Side-chain replacements in a minibinder against an HhH-GPD domain protein

The site on this HhH-GPD domain-containing protein from Pentapetalae posed a mixed chemical problem. Its loops presented nonpolar side chains beside backbone groups able to hydrogen bond, with charged residues nearby, so a binder had to cover the former while accommodating the rest. All structures and binding effects described here were computed and would need confirmation by experiment.

Target sequence: MPPPFGLPSRTFEKKEEAQKKKRKVSPRLTAAQMRDVAYLRRRPNNRWIPPKSPHELLQEGHYHDPWRVLVICMLLNCTSGGQVRPILNDFFTLCPDAKTTTKVAQTEIAQLTHSLGFKNTRAEKIKLLSQSYLKEGWTHVTFLPGVGKYAADAYAIFCTGRWDRVVPEDHMLTRYWEFLRKGEWIME

Starting 65-residue minibinder: SLSAEEVLKQLLEKHGIYDPKKDEEDIQNYFKKLKKMSPEEVRQMLTNMLSKEEIDIFIDALKKD

Computed backbone of the complex, before any changes:
């Protein structure tokens, strides 16, 4: 196994290429296939702890539960941090984890998140994500419903420590990623 | 060519946030909100859902409308 990605990736575990039935990774990797390696499911013994940053992204407070990081990304779809931050504590009081969220009525989620717009579709997608997250079969976070590049990059950065394998396009995620690249958080 | 509103509908439907059966009022309200923004503000608003290429397509459609 090669060493972990750079200095900040010390908790990044050794791994073999994914052997799951859903996907093969070609030996001649394109840039897209290298990003696909970046989106592999977090292993149970991953020890990555994302540092706090001056940018105070919402995901920074929830990295210990990757499901929470993904849900924050879904709440941020077509919205802003200013819209999500006021409701986030109430959201996680109603929906503290994936298992509980599968049991919460979709209408309660929609009502709580109504200020974000698209309340019914957003609530439906949050429940679908939660149901799929609990399954054992997904090998890459991008296989989960509602997880595109933004959520997958956030997962790599906050949950697995593969931040040096992704290049975010989201403005706030880019600021956090640049903070990691500077490396000053290591010297503290 | 498609109007900017129709481009937005297709892109958000592709990504599962817009359902034509449920969300017509929401999408119309959202489109009106985006029309009041600068291109930079639109990009920041959409970058957590759409790719750079998809956002470019929408912004170009806005300029033509």
């Amino acid at each position: 196994m090669p060493p972990p990605f750079g200095l900040p990736s010390r908790t990044f575990e050794k791994k073999e290429e994914a052997q799951k039935k859903k996907r093969k990774v070609s030996p001649r990797l394109t840039a897209a296939q290298m990003r696909d390696v970046a989106y592999l499911r977090r292993r149970p013994n991953n020890r990555w702890i994302p540092p706090k940053s001056p940018h105070e992204l919402l995901q920074e407070g929830h990295y210990h539960d990757p499901w929470r990081v993904l849900v924050i990304c879904m709440l941020l779809n077509c919205t802003s941090g200013g819209q999500v931050r006021p409701i986030l504590n109430d959201f996680f009081t109603l929906c503290p984890d994936a298992k509980t969220t599968t049991k919460v009525a979709q209408t309660e989620i929609a009502q709580l998140t109504h200020s974000l717009g698209f309340k019914n579709t957003r609530a439906e997608k949050i429940k679908l994500l939660s149901q799929s997250y609990l399954k054992e079969g997904w090998t890459h976070v991008t296989f989960l419903p509602g997880v595109g590049k933004y959520a997958a990059d956030a997962y790599a950065i906050f949950c697995t420590g593969r931040w040096d394998r992704v290049v975010p396009e989201d403005h706030m995620l880019t600021r956090y990623w640049e903070f990691l690249r500077k490396g000053e958080w290591i010297m503290e | 060519s498609l109007s900017a509103e129709e481009v937005l509908k297709q892109l958000l439907e592709k990504h599962g946030i817009y359902d034509p059966k449920k969300d017509e009022e929401d999408i119309q309200n959202y489109f009106k909100k985006l029309k009041k923004m600068s291109p930079e503000e639109v990009r920041q608003m959409l970058t957590n859902m759409l790719s750079k290429e998809e956002i470019d397509i929408f912004i170009d459609a806005l300029k033509k409308d």

Helix 2 of the binder lay against the target's Phe118, while helix 3 ran past target residues Leu76 to Thr79, Tyr150, Asp170 and His171. Each design was made from, and compared with, the best one so far, called the template. Below, replaced residues belong to the binder and their contact partners to the target.

(1) N48P replaced a helix 3 asparagine that hydrogen bonded to the backbone of Leu76 and Cys78 and packed against Tyr150. The predicted effect was negative. Proline kept only the Tyr150 contact, and binder Tyr30 also lost its bond to the Cys78 backbone. Losing these polar links probably mattered in this template, which was retained.

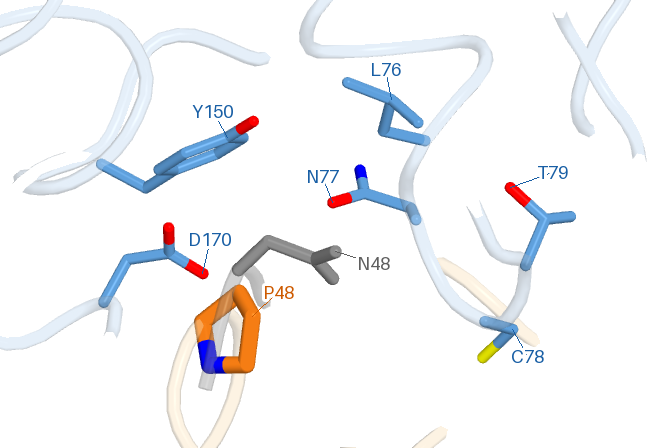
N48P near Leu76, Cys78 and Tyr150, with the old side chain gray, the new one orange and target residues blue. Each close-up shows one of several predicted models, with close polar atoms joined by dashes; only those that persist from model to model count as bonds in the text.

(2) L12R/I17E/Y30K changed helix 1 Leu12, which touched Cys78, loop residue Ile17, which touched Phe118, and helix 2 Tyr30, which touched both. Predicted affinity fell sharply. No reliable binding pose emerged. Placing charges over this nonpolar patch was probably costly, although the replacements could not be judged individually.

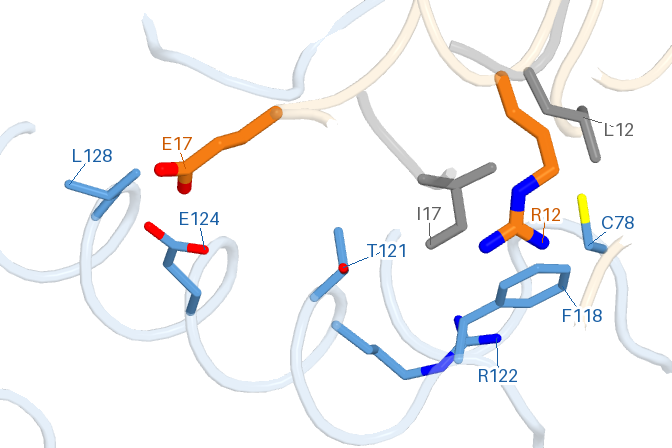
I17E and L12R near Cys78 and Phe118, with the variant superimposed on the earlier design's pose.

(3) L12S shortened the leucine resting on Cys78. Predicted affinity fell. Serine made no consistent target contact, and although binder Ile17 now reached Cys78, the small polar residue apparently could not substitute for leucine's packing.

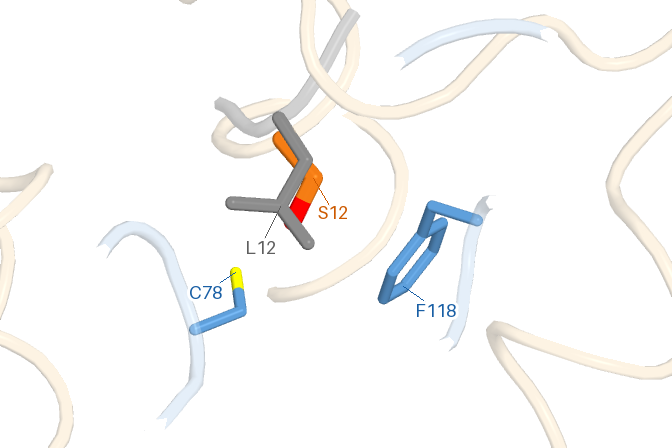
L12S beside Cys78 and Phe118.

(4) Y30F removed the hydroxyl from the tyrosine that packed against Cys78 and Phe118 and hydrogen bonded to the Cys78 backbone. The predicted effect was positive, and this design became the template. Phenylalanine preserved the packing, and binder Met45 gained contact with Cys78. The ring seemed to be the useful part; the hydroxyl's bond may not have repaid the cost of shedding water.

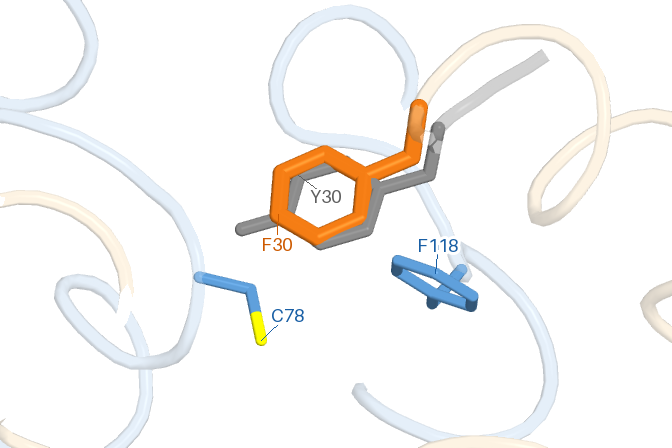
Y30F beside Cys78 and Phe118.

(5) D26P/M45R/N48F altered helix 2 Asp26, which lay against Gly117 and Phe118 and bonded to the latter's backbone, and helix 3 Met45, which touched Cys78 and Thr79. It also replaced Asn48, then bonded to the Leu76 backbone and packed on Tyr150. A large fall in predicted affinity followed. Pro26 touched only Phe118 and Arg45 only Thr79, while Phe48 met Leu76, Tyr150 and Asp170. Lost hydrogen bonds and a proline inside helix 2 could both have contributed.

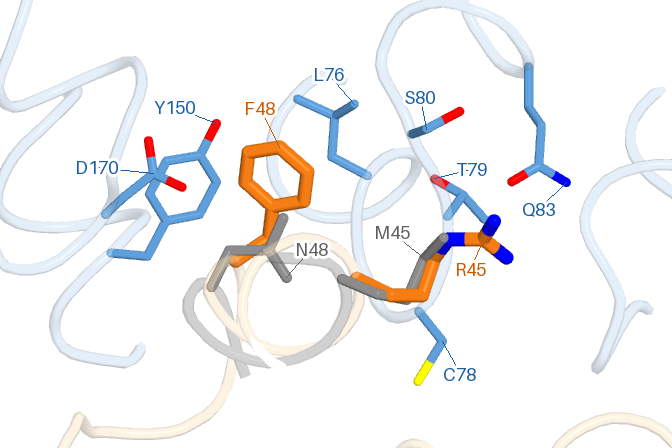
N48F and M45R near Leu76, Cys78, Thr79, Tyr150 and Asp170.

(6) M49S exchanged the helix 3 methionine lying against Asn77 and Cys78 for a small polar residue. Predicted affinity rose, and the replacement joined Y30F in the template. Serine hydrogen bonded to the Cys78 backbone, binder Ile17 reached Asn77 and Cys78, and binder Thr47 bonded to Asp170. A short hydroxyl side chain probably satisfied the loop's backbone while leaving its neighbors room to approach.

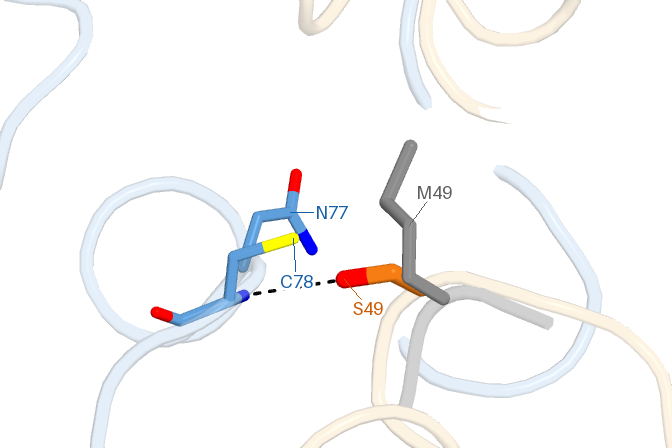
M49S beside Asn77 and Cys78.

(7) K22D reversed the charge of a loop lysine that formed a salt bridge with Glu124. Predicted affinity was essentially unchanged, and the template stayed. Aspartate only grazed Asn120 and Thr121, while binder Asp19 gained contact with Thr121. The salt bridge was apparently dispensable, as solvent-exposed ones often are.

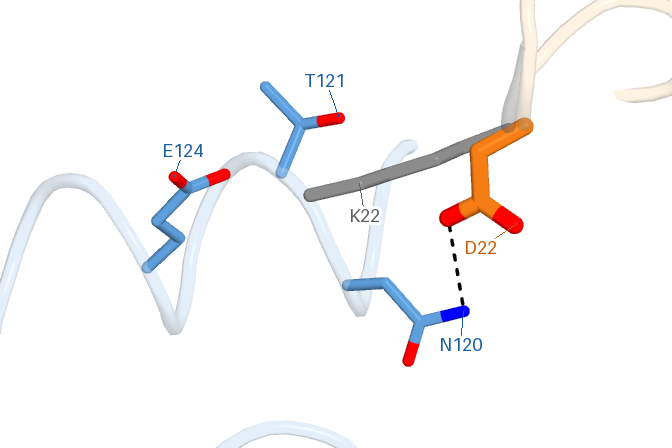
K22D near Asn120, Thr121 and Glu124.

(8) N48P was revisited in the Y30F/M49S template, where Asn48 hydrogen bonded along the Leu76 to Thr79 stretch and touched Tyr150. The predicted effect was neutral, and the replacement was not kept. Proline again retained only Tyr150, but binder Ser49 gained a bond to Asn77. That bond, unavailable to the methionine side chain in design 1, may have offset the loss.

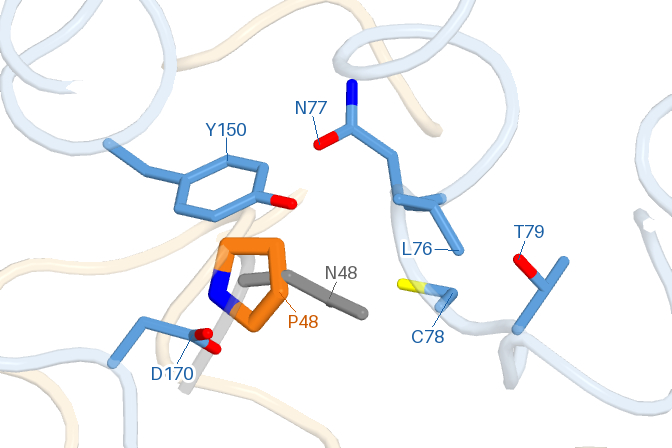
N48P beside Leu76 to Thr79, Tyr150 and Asp170.

(9) I17V/K33D/L46D changed Ile17, then packed against Asn77, Cys78 and Phe118, along with Lys33 and Leu46, which brushed Gln83 and Cys78 respectively. The predicted effect was strongly negative. Valine kept isoleucine's partners, Asp33 had no stable contact, and Asp46 made only glancing ones. Binder Gln44 and Met45 lost His171 and Thr79. A charge in place of Leu46 may have unsettled helix 3, though no design isolated it.

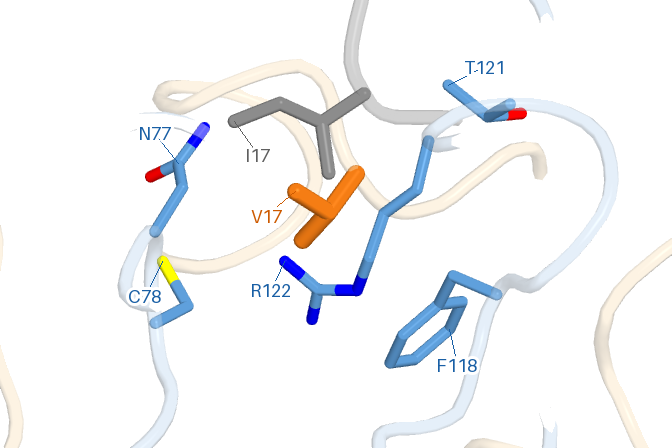
I17V near Asn77, Cys78 and Phe118.

(10) I27V trimmed a helix 2 isoleucine in contact with Phe118. Predicted affinity held level, leaving the template as it was. Valine still reached the ring, suggesting that the extra carbon added little.

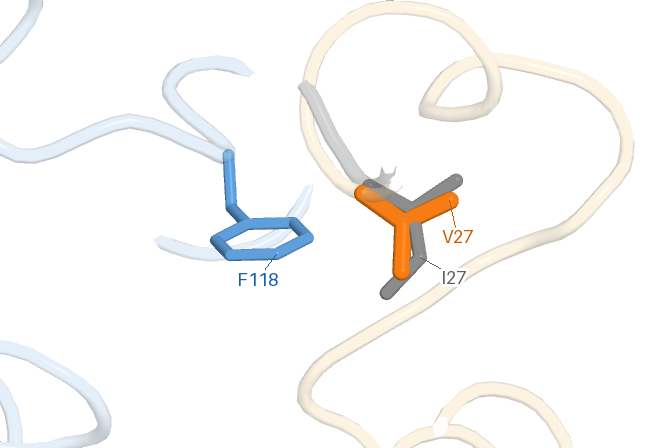
I27V beside Phe118.

(11) L62M replaced a helix 4 leucine that had no persistent target contact. No appreciable change in affinity was predicted, and it was not adopted. Methionine likewise stayed clear of the interface.

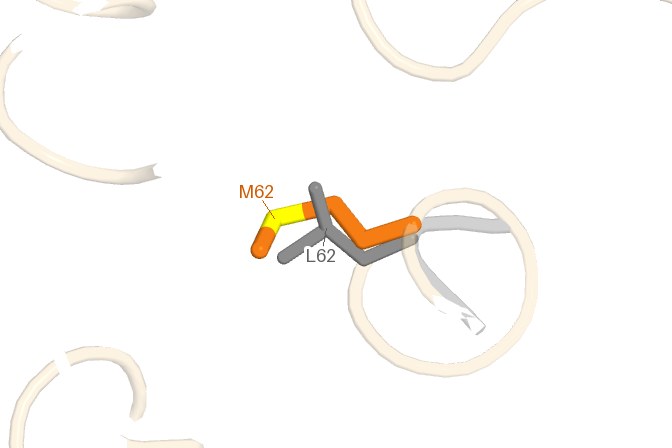
L62M, with no target residue close enough to be drawn.

(12) K22D/I27V/N48P combined replacements of the lysine paired with Glu124, the isoleucine on Phe118 and the asparagine bonded along Leu76 to Thr79. Together they raised predicted affinity, and all three entered the template. Asp22 now hydrogen bonded to Asn120, Val27 kept Phe118, and Pro48 packed against Leu76 as well as Tyr150. Binder Ser49 gained Asn77, while binder Ile17 and Phe30 left Phe118. Each replacement had been neutral alone in the same template, so the gain probably reflected a joint adjustment of the pose.

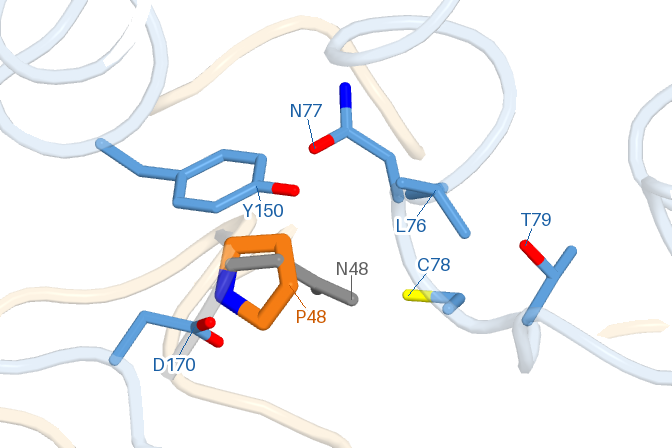
N48P, one replacement of this design, near Leu76, Asn77, Cys78 and Tyr150.

(13) P48F put an aromatic ring in place of the proline touching Leu76 and Tyr150. Predicted affinity dropped. Phenylalanine additionally reached Asp170, His171 and Met172, but binder Asp26 lost Gly117, binder Thr47 lost Glu169, and binder Asp19 came close to the like-charged Glu124. The bulk may have shifted the binder enough to outweigh the wider contact.

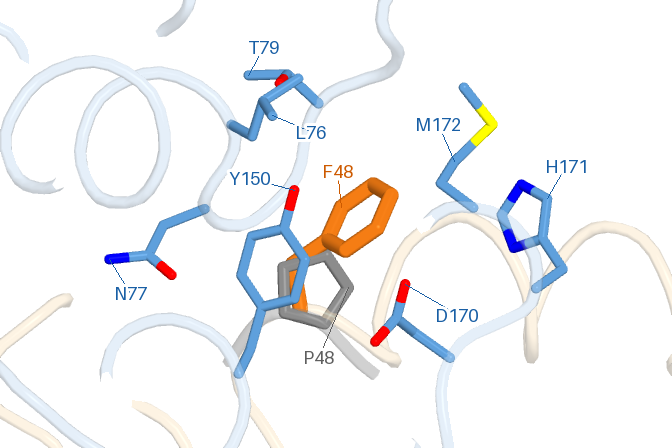
P48F among Leu76, Tyr150, Asp170, His171 and Met172.

(14) L12F enlarged the leucine on Cys78. Its predicted effect was negative. The ring touched both Cys78 and Phe118, but binder Ile17 lost Asn77 and binder Pro48 lost Leu76. Taken with design 3, this suggested a space suited to a medium-sized aliphatic side chain.

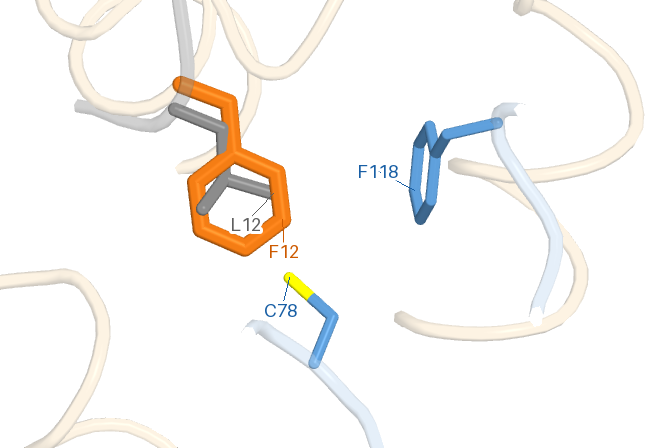
L12F beside Cys78 and Phe118.

(15) L12Y/G16V/M45H changed Leu12 on Cys78, the loop glycine that skimmed Thr121 and Lys125, and Met45 on Thr79. Predicted affinity fell steeply. Tyr12 still touched Cys78 and the Val16 backbone bonded to Lys125, but His45 scarcely reached the target and binder Ser49 lost its bond to Asn77. Crowding at position 12, a stiffer loop and poorer packing at position 45 were all plausible causes.

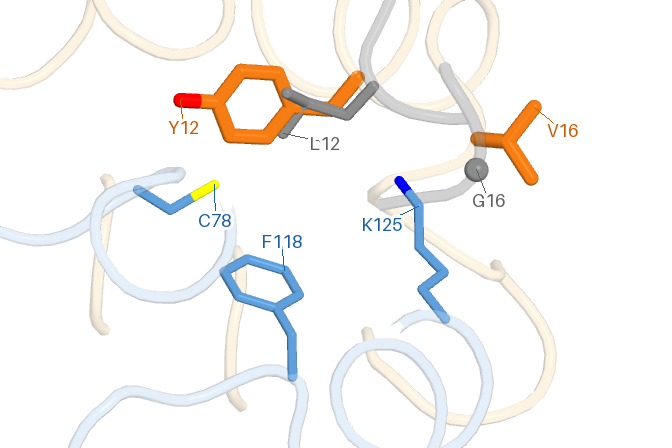
G16V and L12Y near Cys78, Phe118 and Lys125.

(16) S49D placed a carboxylate where serine hydrogen bonded to Asn77 and the Cys78 backbone. The predicted effect was negative and large. Aspartate kept both bonds, while binder Pro48 lost Leu76 and binder Ile17 moved from Asn77 to Cys78 and Phe118. These shifts hardly explained so large a fall; partly burying a charge without a counterion was a likely cost.

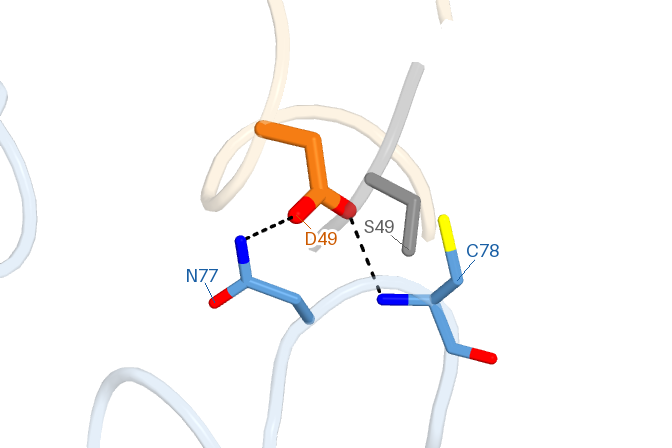
S49D beside Asn77 and Cys78.

Design 12 was the best overall, carrying K22D/I27V/Y30F/N48P/M49S. Its predicted affinity was far above that of the start, and its interface was modelled with confidence.

Final sequence: SLSAEEVLKQLLEKHGIYDPKDDEEDVQNFFKKLKKMSPEEVRQMLTPSLSKEEIDIFIDALKKD

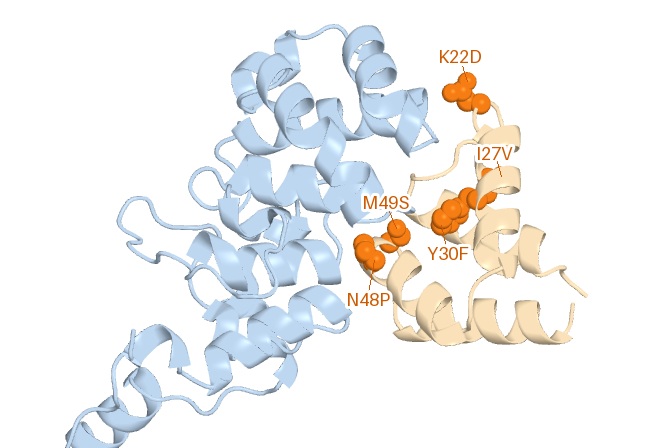
The final complex, with the target pale blue, the binder pale orange and side chains differing from the start as orange spheres.

The predictions favored nonpolar cover for the target's Cys78 and Phe118, supplied by binder Leu12, Phe30 and either valine or isoleucine at position 27. Beside the target's Asn77 and Cys78 backbone, they favored a small, neutral hydrogen-bonding residue, serine at binder position 49. Compact Pro48 suited the target's Leu76 and Tyr150, but was advantageous only alongside Asp22 and Val27 in a template already carrying Phe30 and Ser49. Binder Asp22, Asp23 and Asp26 supplied hydrogen bonds to Asn120, Thr121 and the Phe118 backbone, and Met45 covered Thr79, although their individual contributions remained uncertain.

The predictions disfavored a charge at binder position 49, serine or an aromatic ring at position 12, phenylalanine at position 48, and clustered charges over the nonpolar patch. Side chains of fitting size and polarity generally fared better in the models than those that simply touched more of the target.